# Fitting a nanobody to an acidic chaperone surface

How does a binder cover a greasy patch that lies among negative charges? Burying hydrocarbon is favourable, but taking water away from a carboxylate is costly unless another partner replaces it. This is the problem posed by a mostly helical site on a TorD/DmsD family molecular chaperone from Adlercreutzia equolifaciens. Every structure and outcome here is computed rather than measured.

Target sequence: MEDSKKTASCPSDVEAQVAELEQAHVMMSLVGFALSAEPEEQLVKSLVGEDLWHELPYGGARRECVWGADRLNRWQLKARINSPADETTCLREEWFRSLAGPTVPLAPPWESVYREAGNRLFTDSTREVRAAFRAHGLEFEKKNREPDDHIGLMLSFLAVLAGREAEAVEAGDEETARSLQKDQADFIDNHVLTFVDEWAAAMAEKSDSDFYAGMALLACGLVKERRAQLEEELSDSEDAGATSGADGECCKEAVSCAC

Starting nanobody: EVQLVESGGGLVQAGGSLRLSCAASGRTDSTVIVGWFRQAPGKERTFVARIFILGGDTYYADSVKGRFTISRDNAKNTVYLQMNSLKPEDTAIYYCAARPLSQLKGAYDYWGQGTQVTVSS

Here is the predicted structure of the unmutated complex.
């Protein structure tokens, strides 16, 4: 039998890439929504009923994702004992206390809060995030007039861009795919990795919520996995053309979430 | 388990329009992606469109972009494919498929039985 092949066109390479982008999209959308929206019974029913946390569809080898999944497994076991309505009430109280609150949340989810010391202004990072959303035609619905630099909205933004990247890859539109890859990597480097470790550590240390501590750890790991995936995608593209003198390559390893 | 039933197929002239429906029943609260696929006679099944239920984001094959629209209704258990400016090459059996959250690795696991769309010239 002959082998393999390096068949020129490789639809299976495109299919695999698209599948991984779909997995990234779904996971970042799920976590982004769980962090940015007040919990509702429908979400609780979905997450209590799924056997998701034993094997994540994306990012599962990342240390922070393993820790997040462990906390979410603990949450799920406890939540299955409660009615969905009672569990939703518990999660709403935890969400308000940890992330939203009418008072200062235990782990404020805005980049600007973590960038205050020694930097120019929170408003600069908030404006930059809003500009990035608008450059892609995006504006996210928010319960209040909160700043756009919320980690949940940032994950939702990255999820949309991953989905648009999958669409470009399916179309063979290499220029659009590369542009989207660069925009995702730049956004992660400039606006997420700047604070996500500190935010996730604050959540895991200060919140008694297995759900929200789990989601914060998962957010941290998913972003790091996505950034590593983008690094491979961008390197593969450059191999075709050039050397590169200007690779601002990551150092040896992405910064780990210290949670 | 999720059960999917397509409807709305039929015969239509080139340039016409048709709307397909995919009604989902069973354990639909874990479904995160619904997609439409089509299979022309003698050919492999190919992707047409998909919708991500949580955020409502939609994506399309190039061959249908601008002509087809995937959406869902307020009841959340039915996904539609609005097909405008139909061409003879759109003739196929159209299938809807679903991925629950736990099934994101690999192929779609839940499929409808299909509905025939025939576009006459």
């Amino acid at each position: 039998m002959e082998d393999s092949k390096k068949t020129a066109s490789c639809p299976s390479d495109v299919e695999a890439q698209v599948a991984e982008l779909e997995q990234a999209h779904v996971m970042m959308s799920l976590v982004g929504f769980a962090l940015s929206a007040e919990p509702e019974e429908q979400l609780v029913k979905s997450l209590v009923g799924e056997d998701l946390w034993h094997e994540l569809p994306y990012g599962g080898a990342r240390r922070e994702c393993v820790w997040g999944a462990d906390r979410l497994n603990r949450w799920q076991l406890k939540a299955r004992i409660n009615s969905p309505a009672d569990e939703t009430t518990c999660l709403r109280e935890e969400w308000f206390r940890s992330l939203a609150g009418p008072t200062v949340p235990l782990a404020p989810p805005w980049e600007s809060v973590y960038r205050e010391a020694g930097n120019r202004l929170f408003t600069d990072s908030t404006r930059e995030v809003r500009a990035a959303f608008r450059a892609h035609g995006l504006e996210f619905e928010k319960k209040n007039r909160e700043p756009d630099d919320h980690i949940g909205l940032m994950l939702s933004f990255l999820a949309v861009l991953a989905g648009r990247e999958a669409e470009a890859v399916e179309a063979g539109d290499e220029e659009t795919a590369r542009s989207l890859q660069k925009d995702q990597a730049d956004f992660i480097d400039n606006h997420v990795l700047t604070f996500v470790d500190e935010w996730a550590a604050a959540m895991a240390e200060k919140s008694d919520s297995d759900f929200y501590a789990g989601m914060a750890l998962l957010a941290c790991g998913l972003v790091k996995e996505r950034r590593a995936q983008l690094e491979e995608e961008l390197s593969d593209s450059e191999d075709a053309g050039a050397t590169s003198g200007a690779d601002g390559e990551c150092c040896k390893e992405a910064v780990s979430c210290a949670c | 388990e999720v059960q999917l039933v397509e409807s709305g197929g039929g015969l239509v002239q080139a340039g016409g329009s048709l709307r397909l429906s995919c009604a989902a029943s069973g354990r639909t609260d874990s479904t995160v992606i619904v997609g439409w696929f089509r299979q022309a006679p003698g050919k492999e099944r190919t992707f047409v469109a998909r919708i991500f239920i949580l955020g409502g984001d939609t994506y399309y094959a190039d061959s249908v972009k601008g002509r087809f629209t995937i959406s869902r209704d307020n009841a959340k258990n039915t996904v539609y494919l609005q097909m405008n400016s139909l061409k003879p090459e759109d003739t196929a059996i159209y299938y809807c498929a679903a991925r629950p959250l736990s099934q994101l690795k690999g192929a779609y696991d839940y499929w409808g039985q299909g509905t025939q769309v025939t576009v006459s010239s």

Numbering is sequential along each chain, without an antibody scheme. The nanobody's three binding loops, CDR1 to CDR3, sit around the target's Val26 and Leu30, with the target's Glu22, Glu50, Glu55, Glu167 and Glu170 also in the interface. Each trial edits the best nanobody so far, called the parent, and is compared with it.

## 1. Arg50Ile + Phe52Trp

Can the Arg50Ile + Phe52Trp variant out-bind the parent? No, it is predicted to fall short.

In the parent's CDR2, Arg50 forms salt bridges with the target's Glu22 and Glu170, while Phe52 packs against the target's Glu22, His25 and Val26. The variant has no reliable placement. Isoleucine cannot pair with acids and tryptophan needs more room, so either edit could be responsible.

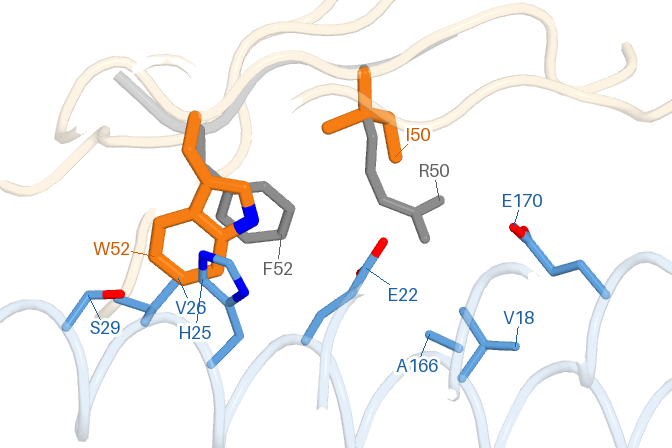
Arg50Ile + Phe52Trp laid onto the parent's pose near target Glu22, His25, Val26 and Glu170, with old side chains gray, new ones orange and target residues blue. Dashes in these pictures mark polar contacts in a single prediction; the text counts only contacts that most of the models share.

## 2. Val32Trp + Phe52Tyr + Ser102Asn

Would you expect Val32Trp + Phe52Tyr + Ser102Asn to destabilise the complex? Yes, it is predicted to be greatly destabilised.

Val32 in CDR1 and Phe52 both rest on the target's Val26, and Ser102 in CDR3 hydrogen-bonds to the target's Glu50. All three replacements are larger, so crowding is plausible, but the variant's position is too uncertain to tell.

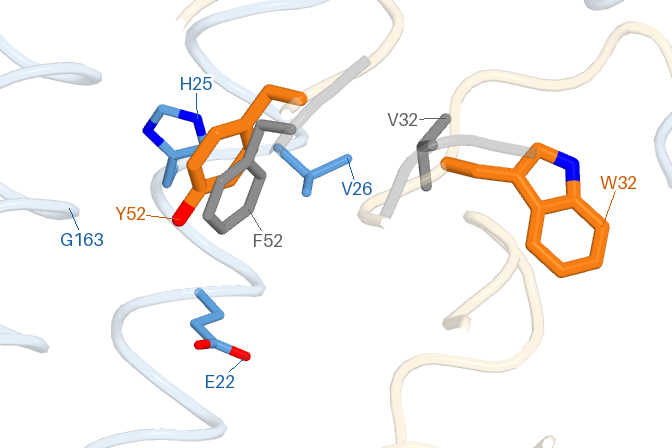
Val32Trp and Phe52Tyr beside target Glu22, His25 and Val26.

## 3. Arg99Tyr

Is the Arg99Tyr variant worse at binding than the parent? Yes, it is predicted to be worse.

Arg99 in CDR3 makes another salt bridge to the target's Glu22. With tyrosine there, no dependable pose emerges. A hydroxyl can donate a hydrogen bond but cannot offset a negative charge, which suggests that the charge matters.

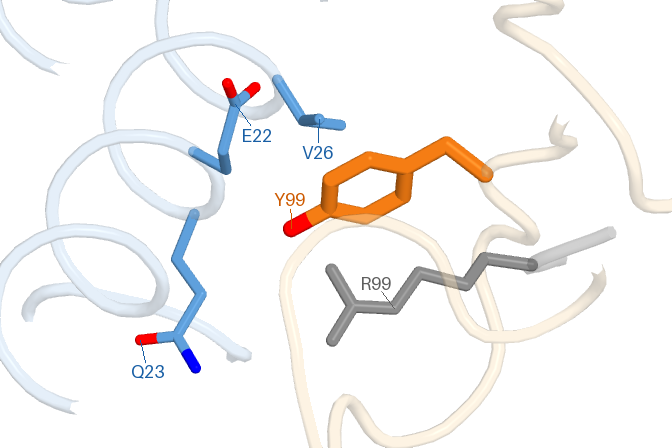
Arg99Tyr near target Glu22, Gln23 and Val26.

## 4. Leu101Tyr

What is the net effect of Leu101Tyr on binding? It brings a predicted gain.

Leu101 in CDR3 lies against the target's Leu30, Glu50 and Leu52. Tyrosine keeps these contacts and also reaches the target's Val26, so in this setting the ring probably covers more of the hydrophobic patch. The variant becomes the parent.

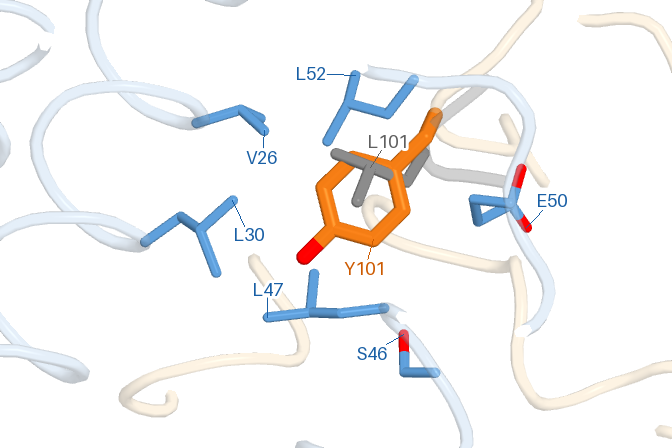
Leu101Tyr among target Val26, Leu30, Glu50 and Leu52.

## 5. Leu54Phe + Tyr101Lys

Does Leu54Phe + Tyr101Lys undermine what the parent does well? Yes, predicted binding suffers badly.

Leu54 in CDR2 touches the target's Leu30 and Phe33, and Tyr101 covers the neighbouring patch. The variant cannot be placed with confidence. Lysine may bring a charge into greasy surroundings, or phenylalanine may be too bulky.

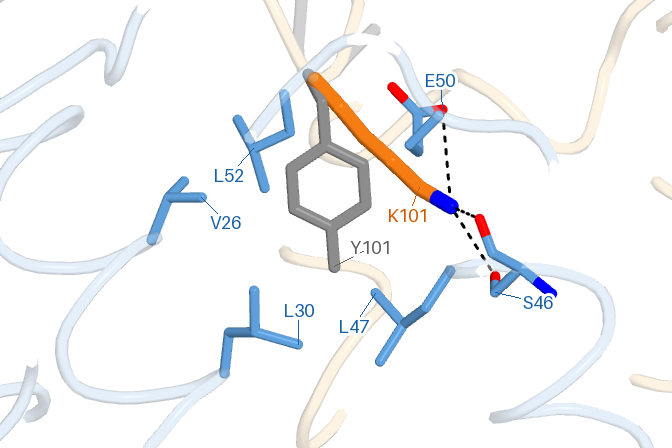
Tyr101Lys near target Val26, Leu30, Glu50 and Leu52.

## 6. Phe52Tyr

Does Phe52Tyr alone favour or disfavour binding? In the prediction, it disfavours binding.

The ring still meets the target's His25 and Val26 but no longer packs against its Glu22. The added hydroxyl may shift the ring in this parent, with no new hydrogen bond to compensate.

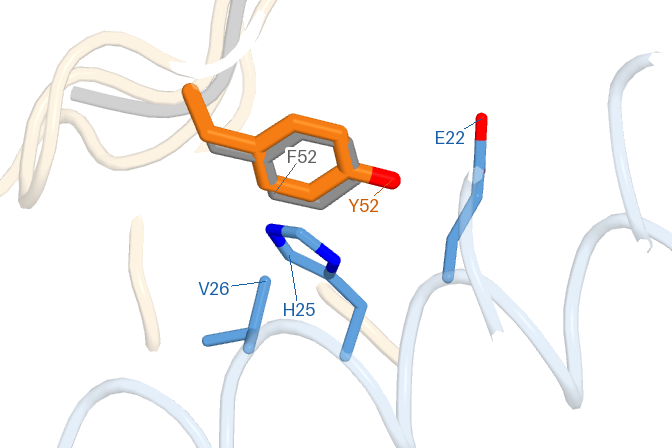
Phe52Tyr beside target Glu22, His25 and Val26.

## 7. Tyr101Arg + Tyr108Phe

Can the Tyr101Arg + Tyr108Phe variant bind better than the parent? No, it is predicted to fall far short.

Arginine replaces the ring lying on the target's Val26, Leu30, Glu50 and Leu52. Tyr108, also in CDR3, only grazes the target's Glu22. No trustworthy pose results. Together with trial 5, this hints that position 101 suits a positive charge poorly despite the nearby acid, although neither trial isolates it.

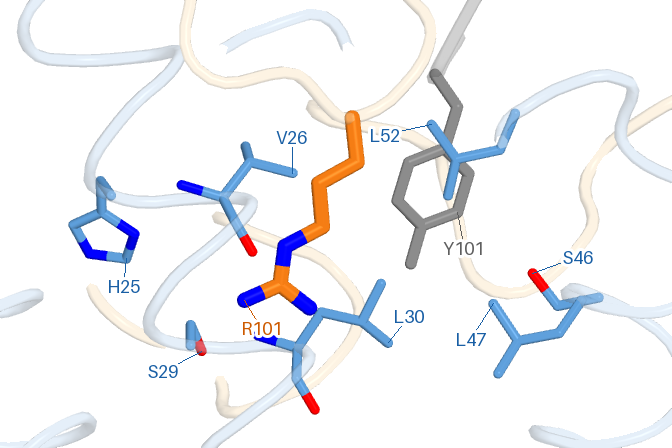
Tyr101Arg laid onto the parent's pose near target Val26, Leu30 and Leu52.

## 8. Phe52Tyr + Gly55Leu

Should Phe52Tyr + Gly55Leu destabilise the complex? No, the model suggests it is stabilised.

Gly55 in CDR2 has no side chain and no lasting contact, whereas leucine packs against the target's Ser29 and Ser156. Tyr52 now holds all three of phenylalanine's contacts, though the binder's Asp57 stops packing on the target's His25. Since Phe52Tyr alone hurt this same parent, the credit points to Leu55, probably for filling empty space. Both edits carry forward.

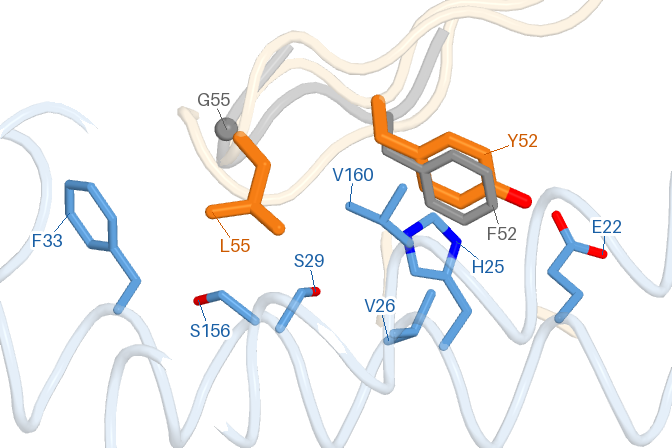
Phe52Tyr + Gly55Leu near target Glu22, His25, Val26, Ser29 and Ser156.

## 9. Asp57Ser

Is the Asp57Ser variant a poorer binder than the parent? Yes, it is predicted to be far poorer.

Asp57 in CDR2 hydrogen-bonds to the target's His25, and the serine variant has no convincing pose. Serine is shorter and uncharged, so the carboxylate's reach or charge seems important, even on this acidic target.

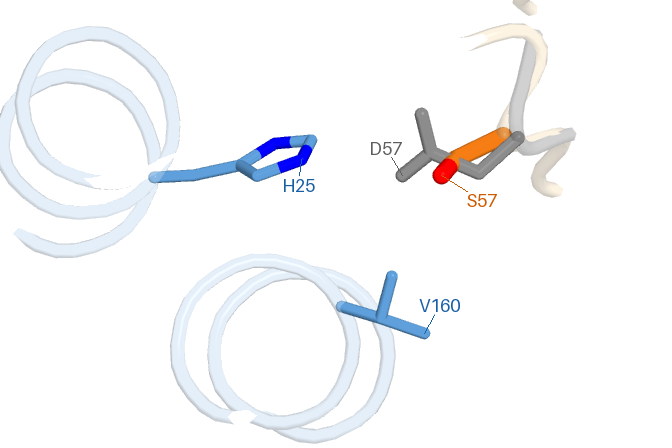
Asp57Ser laid onto the parent's pose near target His25 and Val160.

## 10. Val34Met + Pro100Leu + Tyr101Leu

What does Val34Met + Pro100Leu + Tyr101Leu do to binding overall? The computed result is a net gain.

Positions 34 in CDR1 and 100 in CDR3 make no consistent target contact before or after. In this parent, Tyr101 packs only on the target's Val26 and Leu30, while leucine meets its Leu30, Glu50 and Leu52. Removing proline may let the loop settle differently, so the better residue at 101 could depend on its neighbours. No edit can be credited alone, and all three are kept.

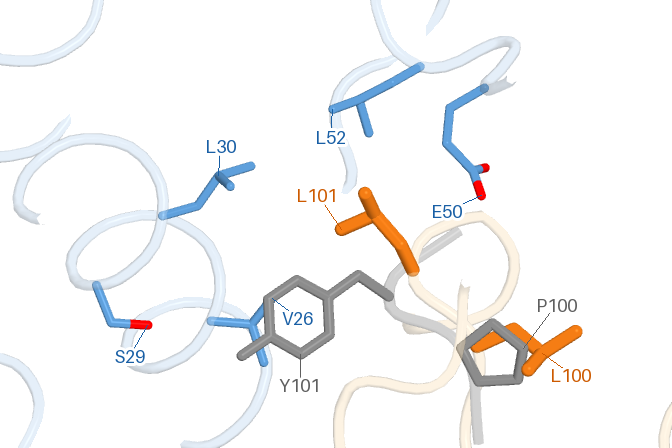
Pro100Leu and Tyr101Leu near target Val26, Leu30, Glu50 and Leu52.

## 11. Asp29Asn + Leu55Asn

Does Asp29Asn + Leu55Asn erode the parent's hold on the target? Yes, the predicted loss is large.

Position 29 in CDR1 keeps its backbone hydrogen bond to the target's Ser46. Position 55 trades packing on the target's Ser29 and Ser156 for a hydrogen bond to that Ser29. Such a bond competes with water and may not repay the lost packing, though removing Asp29's charge could also contribute.

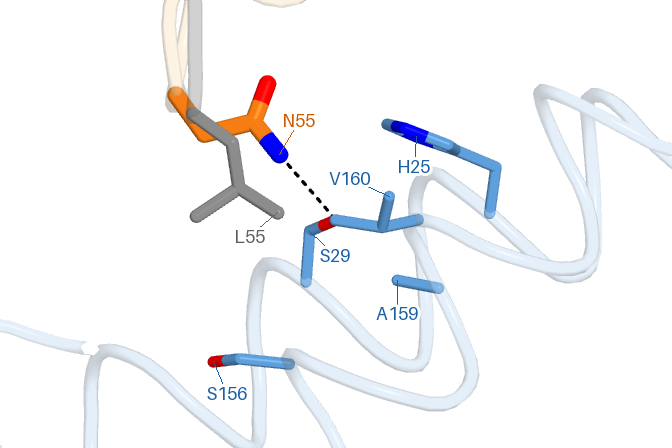
Leu55Asn near target Ser29, Ser156 and Val160.

## 12. Arg50Phe + Asp57Gln

Does Arg50Phe + Asp57Gln help or hinder binding? It is predicted to hinder binding severely.

Phenylalanine cannot make Arg50's salt bridges to the target's Glu22 and Glu170, and glutamine replaces the carboxylate bonded to the target's His25. The variant's placement is unreliable. The result agrees with trials 1 and 9 without showing which change costs more.

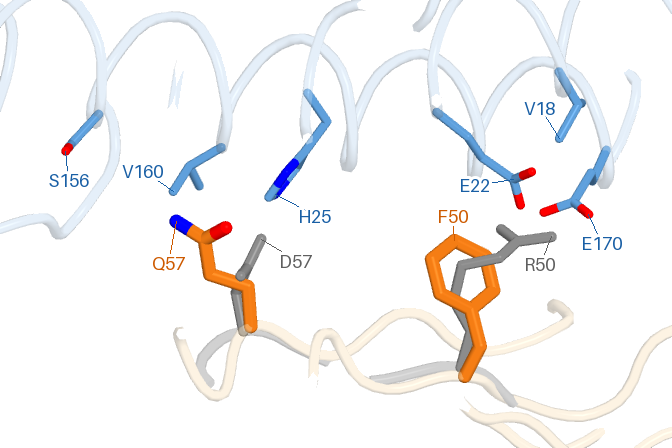
Arg50Phe + Asp57Gln laid onto the parent's pose near target Glu22, His25 and Glu170.

## 13. Ser30Asp + Ile33Leu + Leu55Tyr

Can the Ser30Asp + Ile33Leu + Leu55Tyr variant outdo the parent? No, its predicted binding is much weaker.

In CDR1, Ser30's hydrogen bond to the target's Glu50 gives way to two acids close together, and Leu33 keeps the target's Glu22 but loses its Val26. Elsewhere, Asp29 loses its bond to the target's Ser46, and Leu101 leaves the target's Glu50. Tyr55 adds packing on the target's Phe33 and a hydrogen bond to its Ser156, but repulsion and lost contacts plausibly outweigh these.

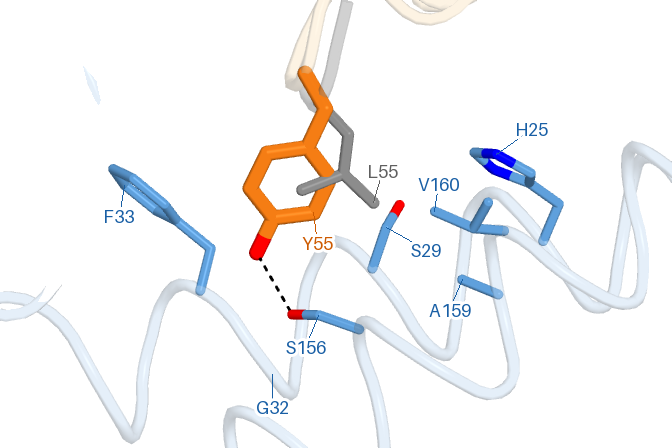
Leu55Tyr near target Ser29, Phe33 and Ser156.

## 14. Ile33Gln + Tyr52Met + Leu55Pro

Would you expect Ile33Gln + Tyr52Met + Leu55Pro to make the complex less stable? Yes, the prediction is far less stable.

The nanobody takes a different pose. Position 33 leaves the target's Glu22 and Val26 and only brushes its Phe33. Met52 and Pro55 make no regular contact, giving up the target's His25, Val26, Ser29 and Ser156. Changing three packing residues together probably removes the fit that sets the orientation.

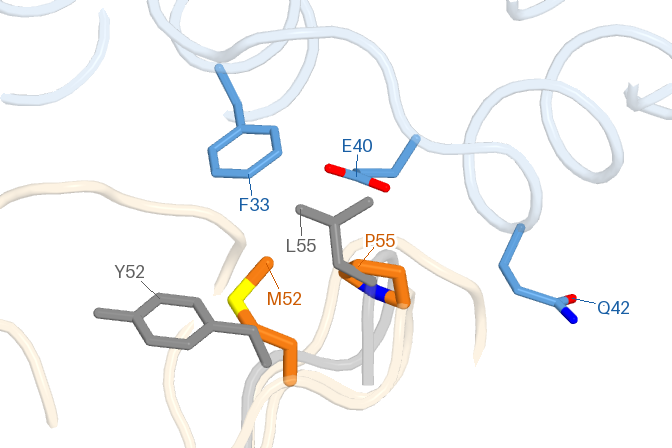
Tyr52Met and Leu55Pro, with the old binder laid onto the new pose, near target Phe33, Glu40 and Gln42.

## 15. Ser30Arg + Tyr108Glu

Does the Ser30Arg + Tyr108Glu variant bind less well than the parent? Yes, it is modelled as far worse.

Arginine might seem a natural replacement for the serine bonded to the target's Glu50, but it is much longer. Meanwhile, glutamate replaces a ring that skims the target's Glu22, risking repulsion. With no credible pose, both explanations remain open.

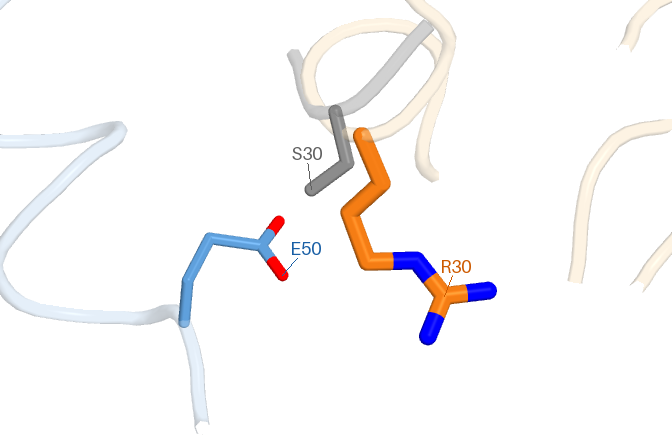
Ser30Arg laid onto the parent's pose beside target Glu50.

## 16. Thr31Ile + Asp109Asn

What is the net effect on binding of Thr31Ile + Asp109Asn? A gain is predicted.

Neither position 31 in CDR1 nor 109 in CDR3 holds a target contact before or after, so contacts do not explain this. Shedding a negative charge may suit an acidic partner, or the loops may shift. Both edits are kept.

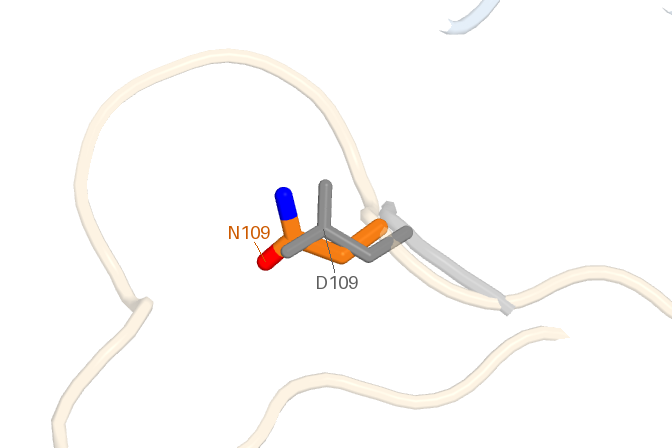
Asp109Asn, with no target residue close enough to draw.

## What this target wants from a binder

The design from trial 16 is the best overall, with a confidently modelled interface and far better predicted binding than the start. It carries Thr31Ile + Val34Met + Phe52Tyr + Gly55Leu + Pro100Leu + Asp109Asn.

Final nanobody: EVQLVESGGGLVQAGGSLRLSCAASGRTDSIVIMGWFRQAPGKERTFVARIYILLGDTYYADSVKGRFTISRDNAKNTVYLQMNSLKPEDTAIYYCAARLLSQLKGAYNYWGQGTQVTVSS

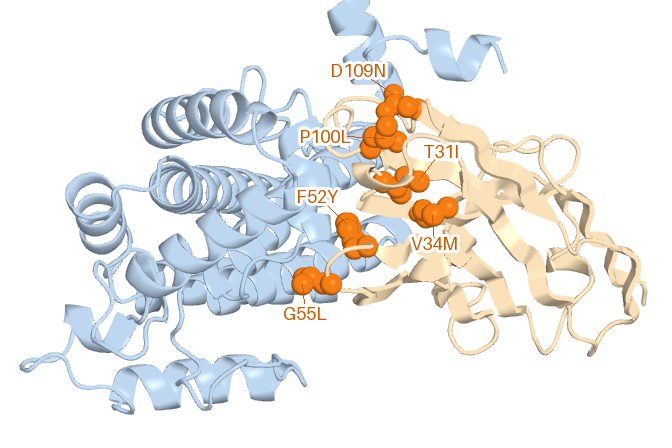
The whole final complex, with the target pale blue, the binder pale orange and side chains that differ from the start as orange spheres.

The predictions favour an uncharged, closely packed centre. The binder's Val32, Ile33, Tyr52 and Leu104 cover the target's Val26, while Leu54 and Leu101 meet the target's Leu30. Position 101 accepts leucine or tyrosine, depending on context. Leucine at 55 extends the packing to the target's Ser29 and Ser156, and tyrosine at 52 is favoured only in its company.

Around this centre, the predictions favour matched polar partners. The binder's Arg50 and Arg99 pair with the target's Glu22, and Arg50 also with its Glu170. The binder's Asp57 bonds to the target's His25, and the small Ser30 and Ser102 to the target's Glu50. In the final model, the binder's Arg27, Lys65 and Lys105 also form salt bridges with the target's Glu50, Glu167 and Glu55 respectively, though these positions go untested.

The clearest things to avoid are the single edits that remove the charge at binder position 57 or 99. Evidence from combined edits also warns against losing Arg50, putting a positive charge at 101, swapping Leu55 for asparagine, or placing acids beside the target's Glu22 and Glu50.